Designing a nanobody against an Actinomycetes HMA domain protein

The target is an HMA domain-containing protein from Actinomycetes, and the sequence used here may be just one domain of it. The site spans parts of its helices and the neighbouring strands.

Target sequence: MGQIVTVQVEGMDCAACGRRLQKVLGRLDGVGAVEADHATGAVRVRFDAGRVDAEALAQLAAEWVEQAGFTVTGTDIGGKEVRS

Starting binder, a 126-residue nanobody: QVQLVESGGGLVQPGGSLRLSCAASGSISDINGVGWYRQAPGKQRELVAHIVDDDLSIYADSVKGRFTISRDNAKNTVYLQMNSLKPEDTAVYYCNERGWVDDGGILYVDEGFDSWGQGTQVTVSS

Co-folded model of the target and the binder:
């Protein structure tokens, strides 16, 4: 059963930027799919929670987004989104 | 079936340099999906570097500033230039190919060809 980490990204202003981040994060261990929504800034990483720890994945995903030249403004681990 | 062949390993002194090569043999591979990994004795295999879109390189913190990943599309080869080598860089180095499938704007990892070579030994010893 897949789980999702959502990385909120600033500076992802176009489809090409989103595609680049998809390729970057698709290299993370345990990841099966990546969706990037440049309209909202959300990058959703689907992964196998039986293979990798969700918190470790979120941390590494944020680090790689920063290396790619974008800014991370938040992360959320599947269904645990902060309510407001 | 894609075969990946690593080469360029060896024994060097601390501060030395090596250049590793990852050549695809057989069918054409998507070298945008190639990364370098290493595994030291008793440790888990870790990602060292990978390259995206010919111009974006991602590195582990432990090698940033010392290692450079690059590619030569004409030769279907990815390189890892390793400078300022340290004893802690001692490991077997592997390249691994990962493909992608785009479906509806979502990029799916194509696990069908998770190809690993035999690796190339890098030993950094004074």
């Amino acid at each position: 059963m897949g789980q999702i980490v959502t990385v909120q990204v600033e500076g992802m202003d176009c489809a090409a930027c989103g595609r680049r981040l998809q390729k970057v994060l698709g290299r993370l261990d345990g990841v099966g799919a990546v969706e990037a929504d440049h309209a909202t800034g959300a990058v959703r990483v689907r992964f196998d929670a039986g293979r990798v720890d969700a918190e470790a994945l979120a941390q590494l995903a944020a680090e790689w987004v920063e290396q790619a030249g974008f800014t991370v403004t938040g992360t959320d681990i599947g269904g645990k989104e902060v309510r407001s | 079936q894609v075969q990946l062949v690593e080469s360029g390993g060896g024994l060097v002194q601390p501060g030395g340099s090596l250049r590793l090569s990852c050549a695809a043999s057989g069918s054409i591979s998507d070298i945008n999906g190639v990364g370098w990994y290493r595994q030291a004795p008793g440790k888990q295999r870790e990602l060292v570097a990978h390259i995206v879109d010919d111009d974006l390189s991602i590195y582990a913190d432990s090698v940033k500033g010392r290692f450079t990943i690059s590619r030569d599309n004409a030769k279907n080869t990815v390189y890892l230039q390793m400078n300022s080598l340290k004893p802690e860089d001692t490991a077997v180095y592997y390249c691994n190919e990962r493909g992608w499938v785009d479906d509806g704007g979502i990029l799916y990892v194509d696990e069908g060809f998770d190809s690993w070579g035999q690796g190339t030994q890098v030993t950094v010893s004074s």

On the target, the helical part of the site includes the basic R19, R20, K23 and R27, along with Q22, V24, G26, W64, Q67 and A68. The strand part includes G32 to E35. Numbering is sequential along each chain and follows no antibody scheme. All structures and binding outcomes here are computed estimates, and none has been measured.

1. The mutation W100→F puts a smaller aromatic ring in the binder's CDR3, where tryptophan rests against target G26 and R27. Is the binder weaker or stronger with it? Neither, by prediction, so the starting design remains the running best. Phenylalanine touches the same residues and also target K23, while contacts elsewhere are both gained and lost. The smaller ring seems an adequate substitute here.

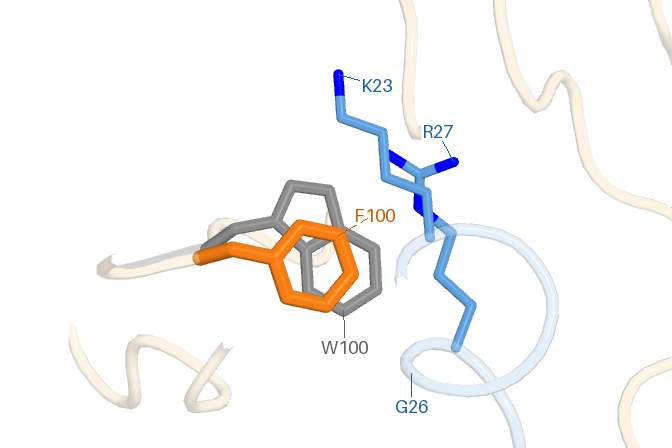
W100→F, with the old side chain in gray, the new one in orange and target K23, G26 and R27 in blue. These views use one predicted model apiece and draw its polar contacts as dashes; only those that persist from model to model count as bonds in the text.

2. Binder L107 in CDR3 lies against target Q22 and K23, and its backbone pairs with that of target V34. Does L107→F weaken binding? Yes, it is predicted to, and leucine stays. Phenylalanine keeps the same contacts, so they do not explain the loss. Its rigid ring may fit less comfortably.

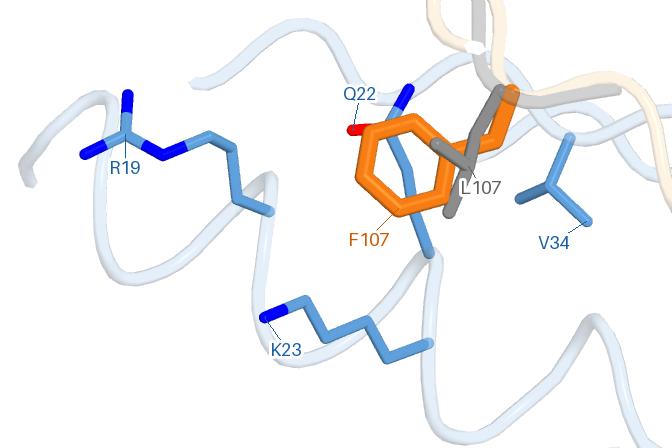
L107→F beside target R19, Q22, K23 and V34.

3. Binder G33 in CDR1 has only a backbone hydrogen bond to target R27. Does G33→T reduce affinity for the target? No, predicted affinity increases, and T33 joins the running best. Threonine keeps the backbone bond, adds a side-chain hydrogen bond to R27 and touches target K23, which also gains a bond from the backbone of binder D30. A small hydroxyl-bearing side chain probably suits the space between these basic residues.

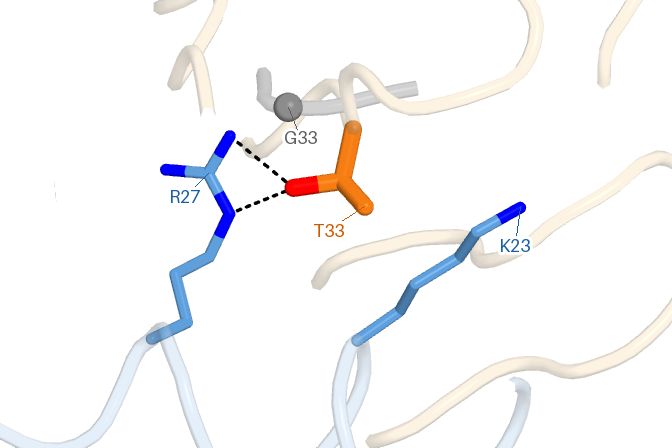
G33→T with target K23 and R27.

4. Binder T33 now touches target K23 and bonds to target R27 through both backbone and side chain. Does T33→I leave binding intact? No, it impairs modelled binding, and threonine is kept. Isoleucine touches both residues and retains the backbone bond, but it has no hydroxyl to offer R27. Binder L56 also loses contact with target V24. Nonpolar contact seems a poor replacement for the hydrogen bond.

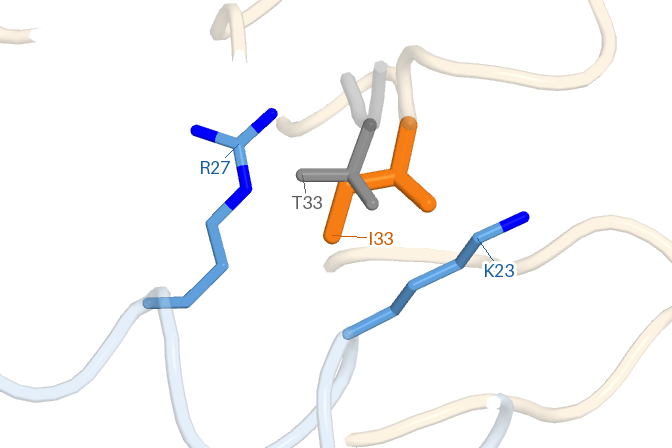
T33→I with target K23 and R27.

5. Binder G105 in CDR3 makes a backbone hydrogen bond to target Q22. Is the binder weaker or stronger with G105→V? Neither, as computed, and glycine stays. Valine preserves the bond and reaches target E35, while binder W100 gains contact with target K23. There appears to be room for valine, though a nonpolar group probably gains little beside a glutamate.

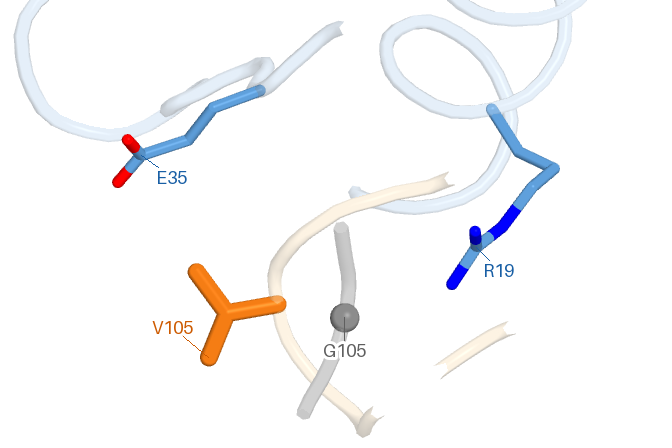
G105→V near target R19 and E35.

6. Binder R98 in CDR3 presses against target R27, bringing their positive charges close together. Does R98→S weaken binding? No, it is predicted to strengthen it, and S98 is carried forward alongside T33. Serine hardly reaches R27. Binder W100 now contacts target K23 and R27, and binder H50 bonds to the backbone of target V24 while losing target W64. Relief of charge repulsion and crowding around R27 is a likely reason for the gain.

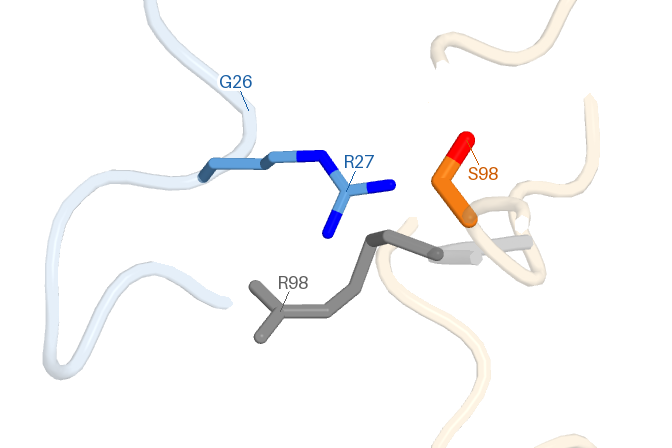
R98→S beside target G26 and R27.

7. Binder V109 in CDR3 touches target V31 and G32 and pairs backbone to backbone with G32. Does V109→A reduce affinity? No, predicted affinity seems steady, and the running best keeps valine. Alanine gives up V31 but retains both the contact and the bond with G32. This suggests that the backbone pairing matters more here than the side chain's bulk.

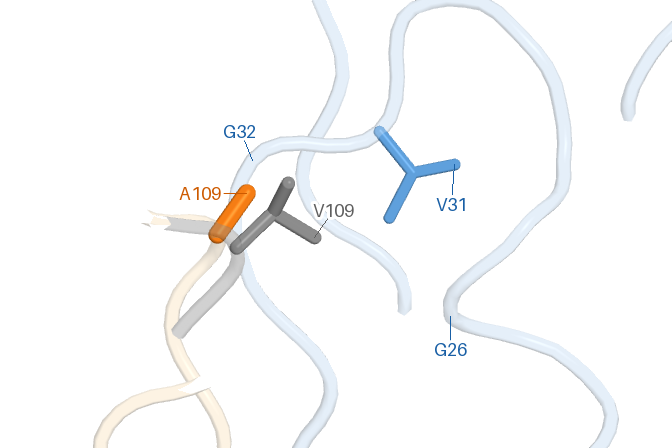
V109→A with target G26, V31 and G32.

8. Binder V52 in CDR2 sits against target K23 and V24. Does V52→D leave binding intact? No, computed binding is impaired, and the mutation is dropped. Aspartate only grazes K23 and loses V24. Binder D53 also loses its salt bridge to target R20, and binder H50 its bond to the V24 backbone. Despite the positive charges nearby, this spot seems to need a nonpolar partner for the target's valine and the hydrocarbon stem of its lysine.

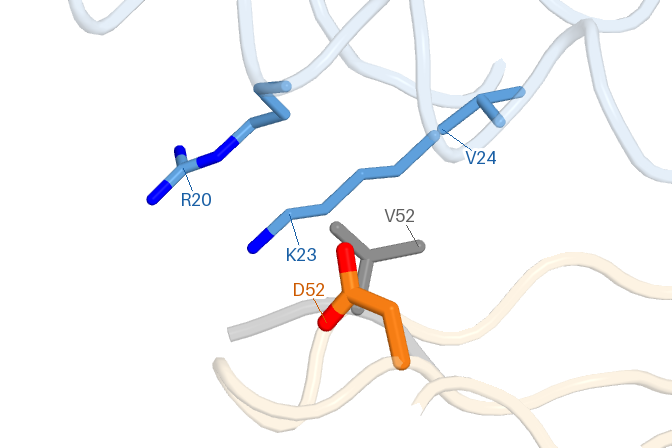
V52→D near target R20, K23 and V24.

9. The mutation G105→M adds a long side chain where the binder's glycine bonds to target Q22 through its backbone. Is the resulting binder weaker or stronger? Much weaker, by prediction, so glycine stays. Methionine keeps that bond, pairs with the backbone of target A36 and touches target D37. However, binder N96 loses a hydrogen bond to target R27, binder W100 leaves R27, and binder V109 leaves target V31. Since valine is tolerated, the longer chain may be shifting CDR3 away from more valuable contacts.

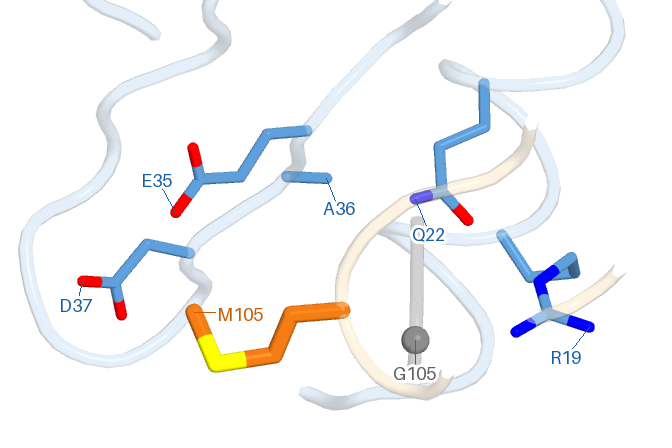
G105→M with target R19, Q22, E35, A36 and D37.

10. Binder T33 rests on target K23 and offers its hydroxyl to target R27. Does T33→M weaken binding? Yes, the predicted loss is large, and threonine remains. Methionine lies against R27 and keeps the backbone bond, but loses the side-chain bond and the K23 contact. K23 also loses its bond to binder D30 and its salt bridge with binder D53, and a new bond from binder S98 to R27 does not compensate. As with isoleucine, added bulk and the missing hydroxyl probably disturb this polar network.

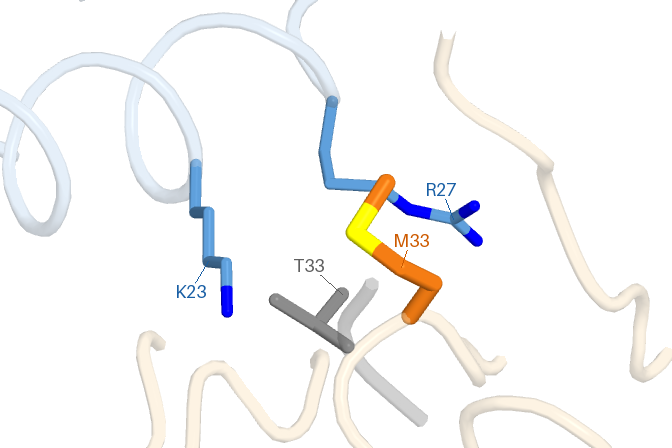
T33→M beside target K23 and R27.

11. Binder Y59 in CDR2 meets target Q67 through a backbone hydrogen bond. Does Y59→H reduce affinity? No, modelled affinity holds about level, and tyrosine stays in the running best. Histidine makes the same bond, although binder L56 slips off target V24. The swap is probably tolerated because the bond does not involve the binder's ring.

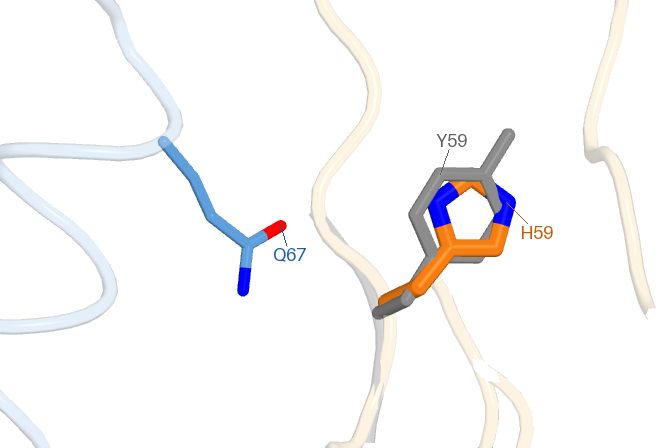
Y59→H with target Q67.

12. Binder W100 now covers target K23, G26 and R27. Does W100→D leave binding intact? No, it is predicted to impair binding severely and is discarded. Aspartate finds no lasting contact with the target. Binder T33 also loses its hydrogen bonds to R27, and binder D30 its bond to K23. A short acid apparently cannot replace a broad ring here, even beside opposite charges, and the ring may help hold CDR1 in position.

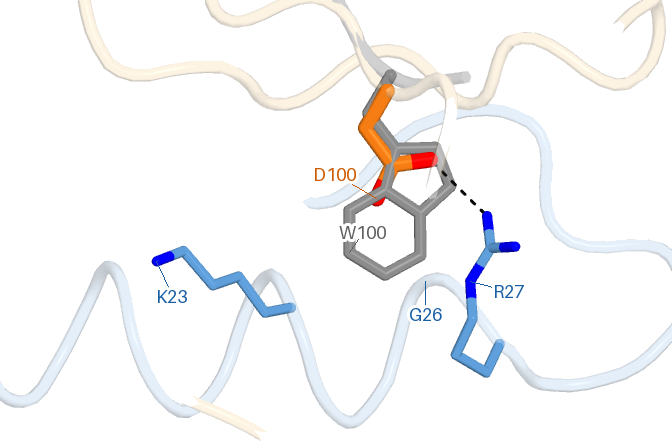
W100→D near target K23, G26 and R27.

13. The mutation W100→F returns, now in a binder carrying T33 and S98, whose tryptophan touches target K23, G26 and R27. Is this binder weaker or stronger with it? Stronger, as computed, and F100 enters the running best. Phenylalanine keeps K23 and G26 and lets go of R27. No new contact explains the gain, but the smaller ring may fit better beside the altered neighbours. The same mutation is neutral in step 1, so its value seems to depend on T33, S98 or both.

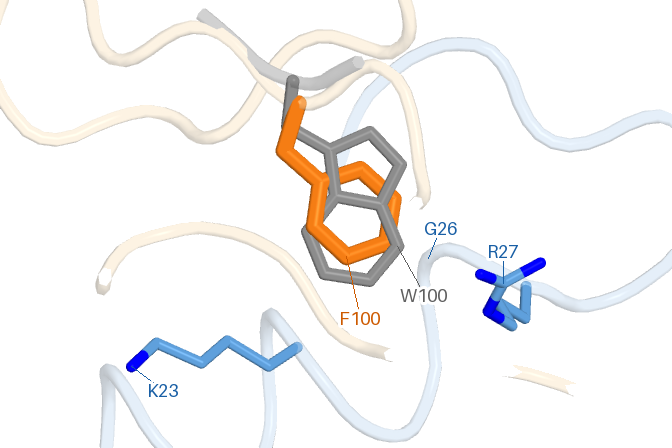
W100→F with target K23, G26 and R27.

14. Binder S57 in CDR2 only brushes target Q67. Does S57→Y weaken binding? Yes, in the prediction it does, and serine is retained. Tyrosine makes equally little contact with Q67, and the only addition elsewhere is binder L107 touching target K23. The contacts do not account for this loss.

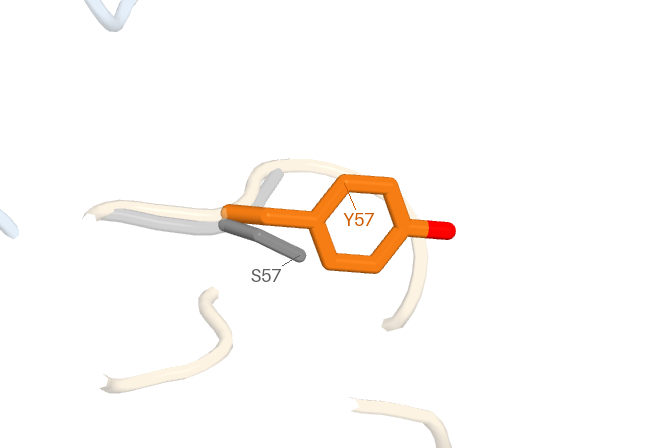
S57→Y, with no target residue close enough to be drawn.

15. Binder G35 in CDR1 lies just within reach of target R27. Does G35→K reduce affinity? Yes, predicted affinity falls sharply, and glycine stays. Lysine presses against R27, which loses its hydrogen bonds to binder Y37 and the backbone of binder T33. T33 also parts from target K23. A long, positive side chain probably crowds and repels the arginine, echoing the likely problem with binder R98.

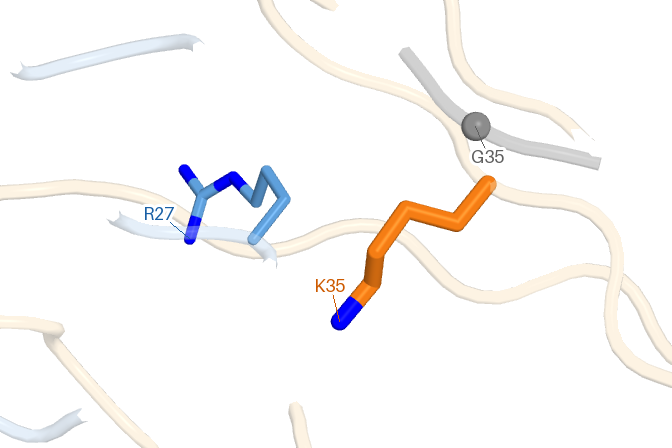
G35→K beside target R27.

16. Binder I106 in CDR3 leans on target E35. Does I106→T leave binding intact? Yes, modelled binding is essentially untouched, and the running best keeps isoleucine. Threonine makes the same contact with no changes elsewhere. Both side chains are beta-branched, and this position seems not to require a strongly hydrophobic one.

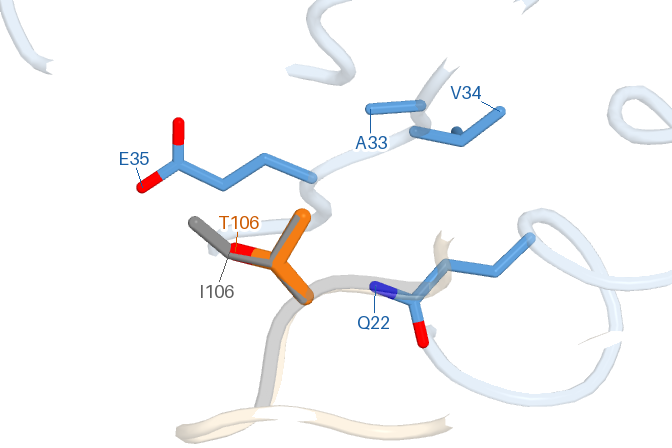
I106→T with target Q22, A33, V34 and E35.

17. The mutation Y59→V removes the ring from the binder residue whose backbone bonds to target Q67. Is the binder weaker or stronger for it? Neither, by prediction, so tyrosine stays. Valine keeps the bond, and binder D61 no longer sits close to the similarly charged target E63, with no evident benefit. Together with the histidine result, this points to a backbone role for position 59.

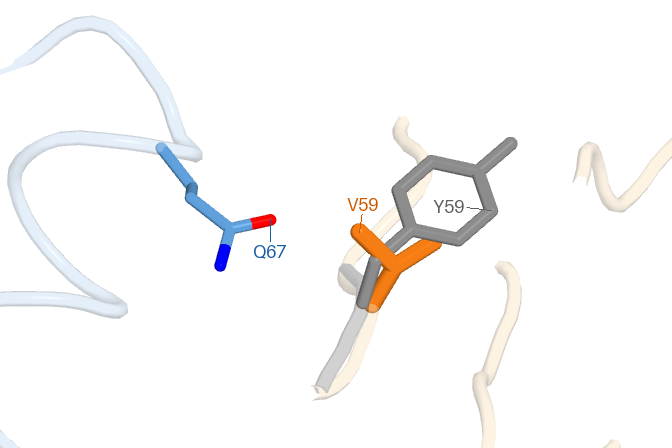
Y59→V with target Q67.

18. Binder T33 still touches target K23 and hydrogen bonds to target R27, now with S98 and F100 in the binder. Does T33→I weaken binding in this setting? Yes, computed binding drops greatly, and threonine is kept. Isoleucine touches both residues but bonds to R27 through neither side chain nor backbone. Binder L47 also leaves R27, and binder H50 loses its bond to target V24. Losing the backbone bond as well may explain why the penalty is larger than in step 4.

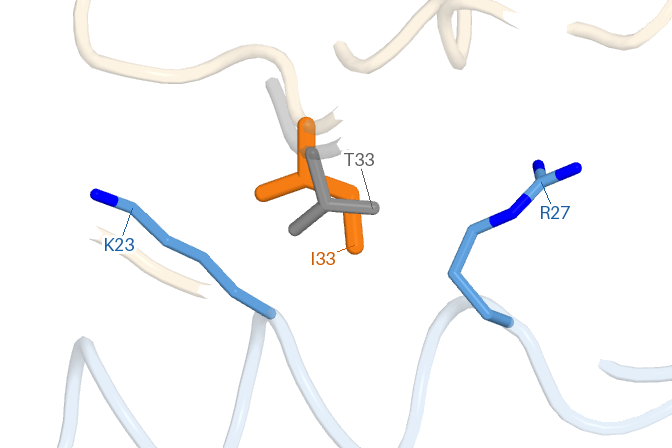
T33→I beside target K23 and R27.

The best design overall carries G33→T, R98→S and W100→F. It is predicted to bind far better than the starting nanobody, and its interface is modelled with confidence.

Final sequence: QVQLVESGGGLVQPGGSLRLSCAASGSISDINTVGWYRQAPGKQRELVAHIVDDDLSIYADSVKGRFTISRDNAKNTVYLQMNSLKPEDTAVYYCNESGFVDDGGILYVDEGFDSWGQGTQVTVSS

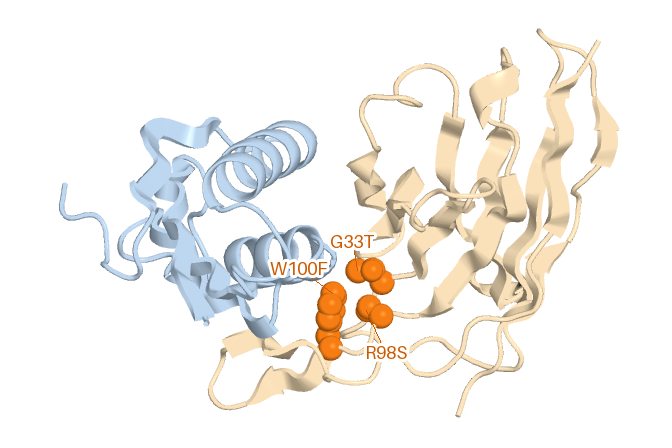
The whole final complex, with the target in pale blue, the binder in pale orange and the side chains that differ from the start as orange spheres.

What does this target want from a binder? The predictions favor an uncrowded setting for target R27, with hydrogen bonds from binder T33, Y37 and N96. Threonine does better at binder position 33 than glycine, isoleucine or methionine, and small, uncharged residues do better than long, positive ones at positions 35 and 98. Along the same target helix, the predictions favor an aromatic ring at binder position 100, preferably phenylalanine once T33 and S98 are present, and a nonpolar valine at position 52.

Around this core, binder D53, D55 and D102 form modelled salt bridges with the target's R19, R20 and K23 patch, while binder L47, L56 and I58 cover the surface around target V24, W64 and A68. No step tests those residues directly. Binder positions 59, 105, 107 and 109 contribute backbone hydrogen bonds. Positions 59, 106 and 109 tolerate the substitutions tried, whereas 107 prefers leucine to phenylalanine.

The predictions argue against methionine at binder position 105, tyrosine at 57 and positive charge next to target R27. They also argue against trading the nonpolar contacts at binder positions 52 and 100 for aspartate, however basic the target surface looks.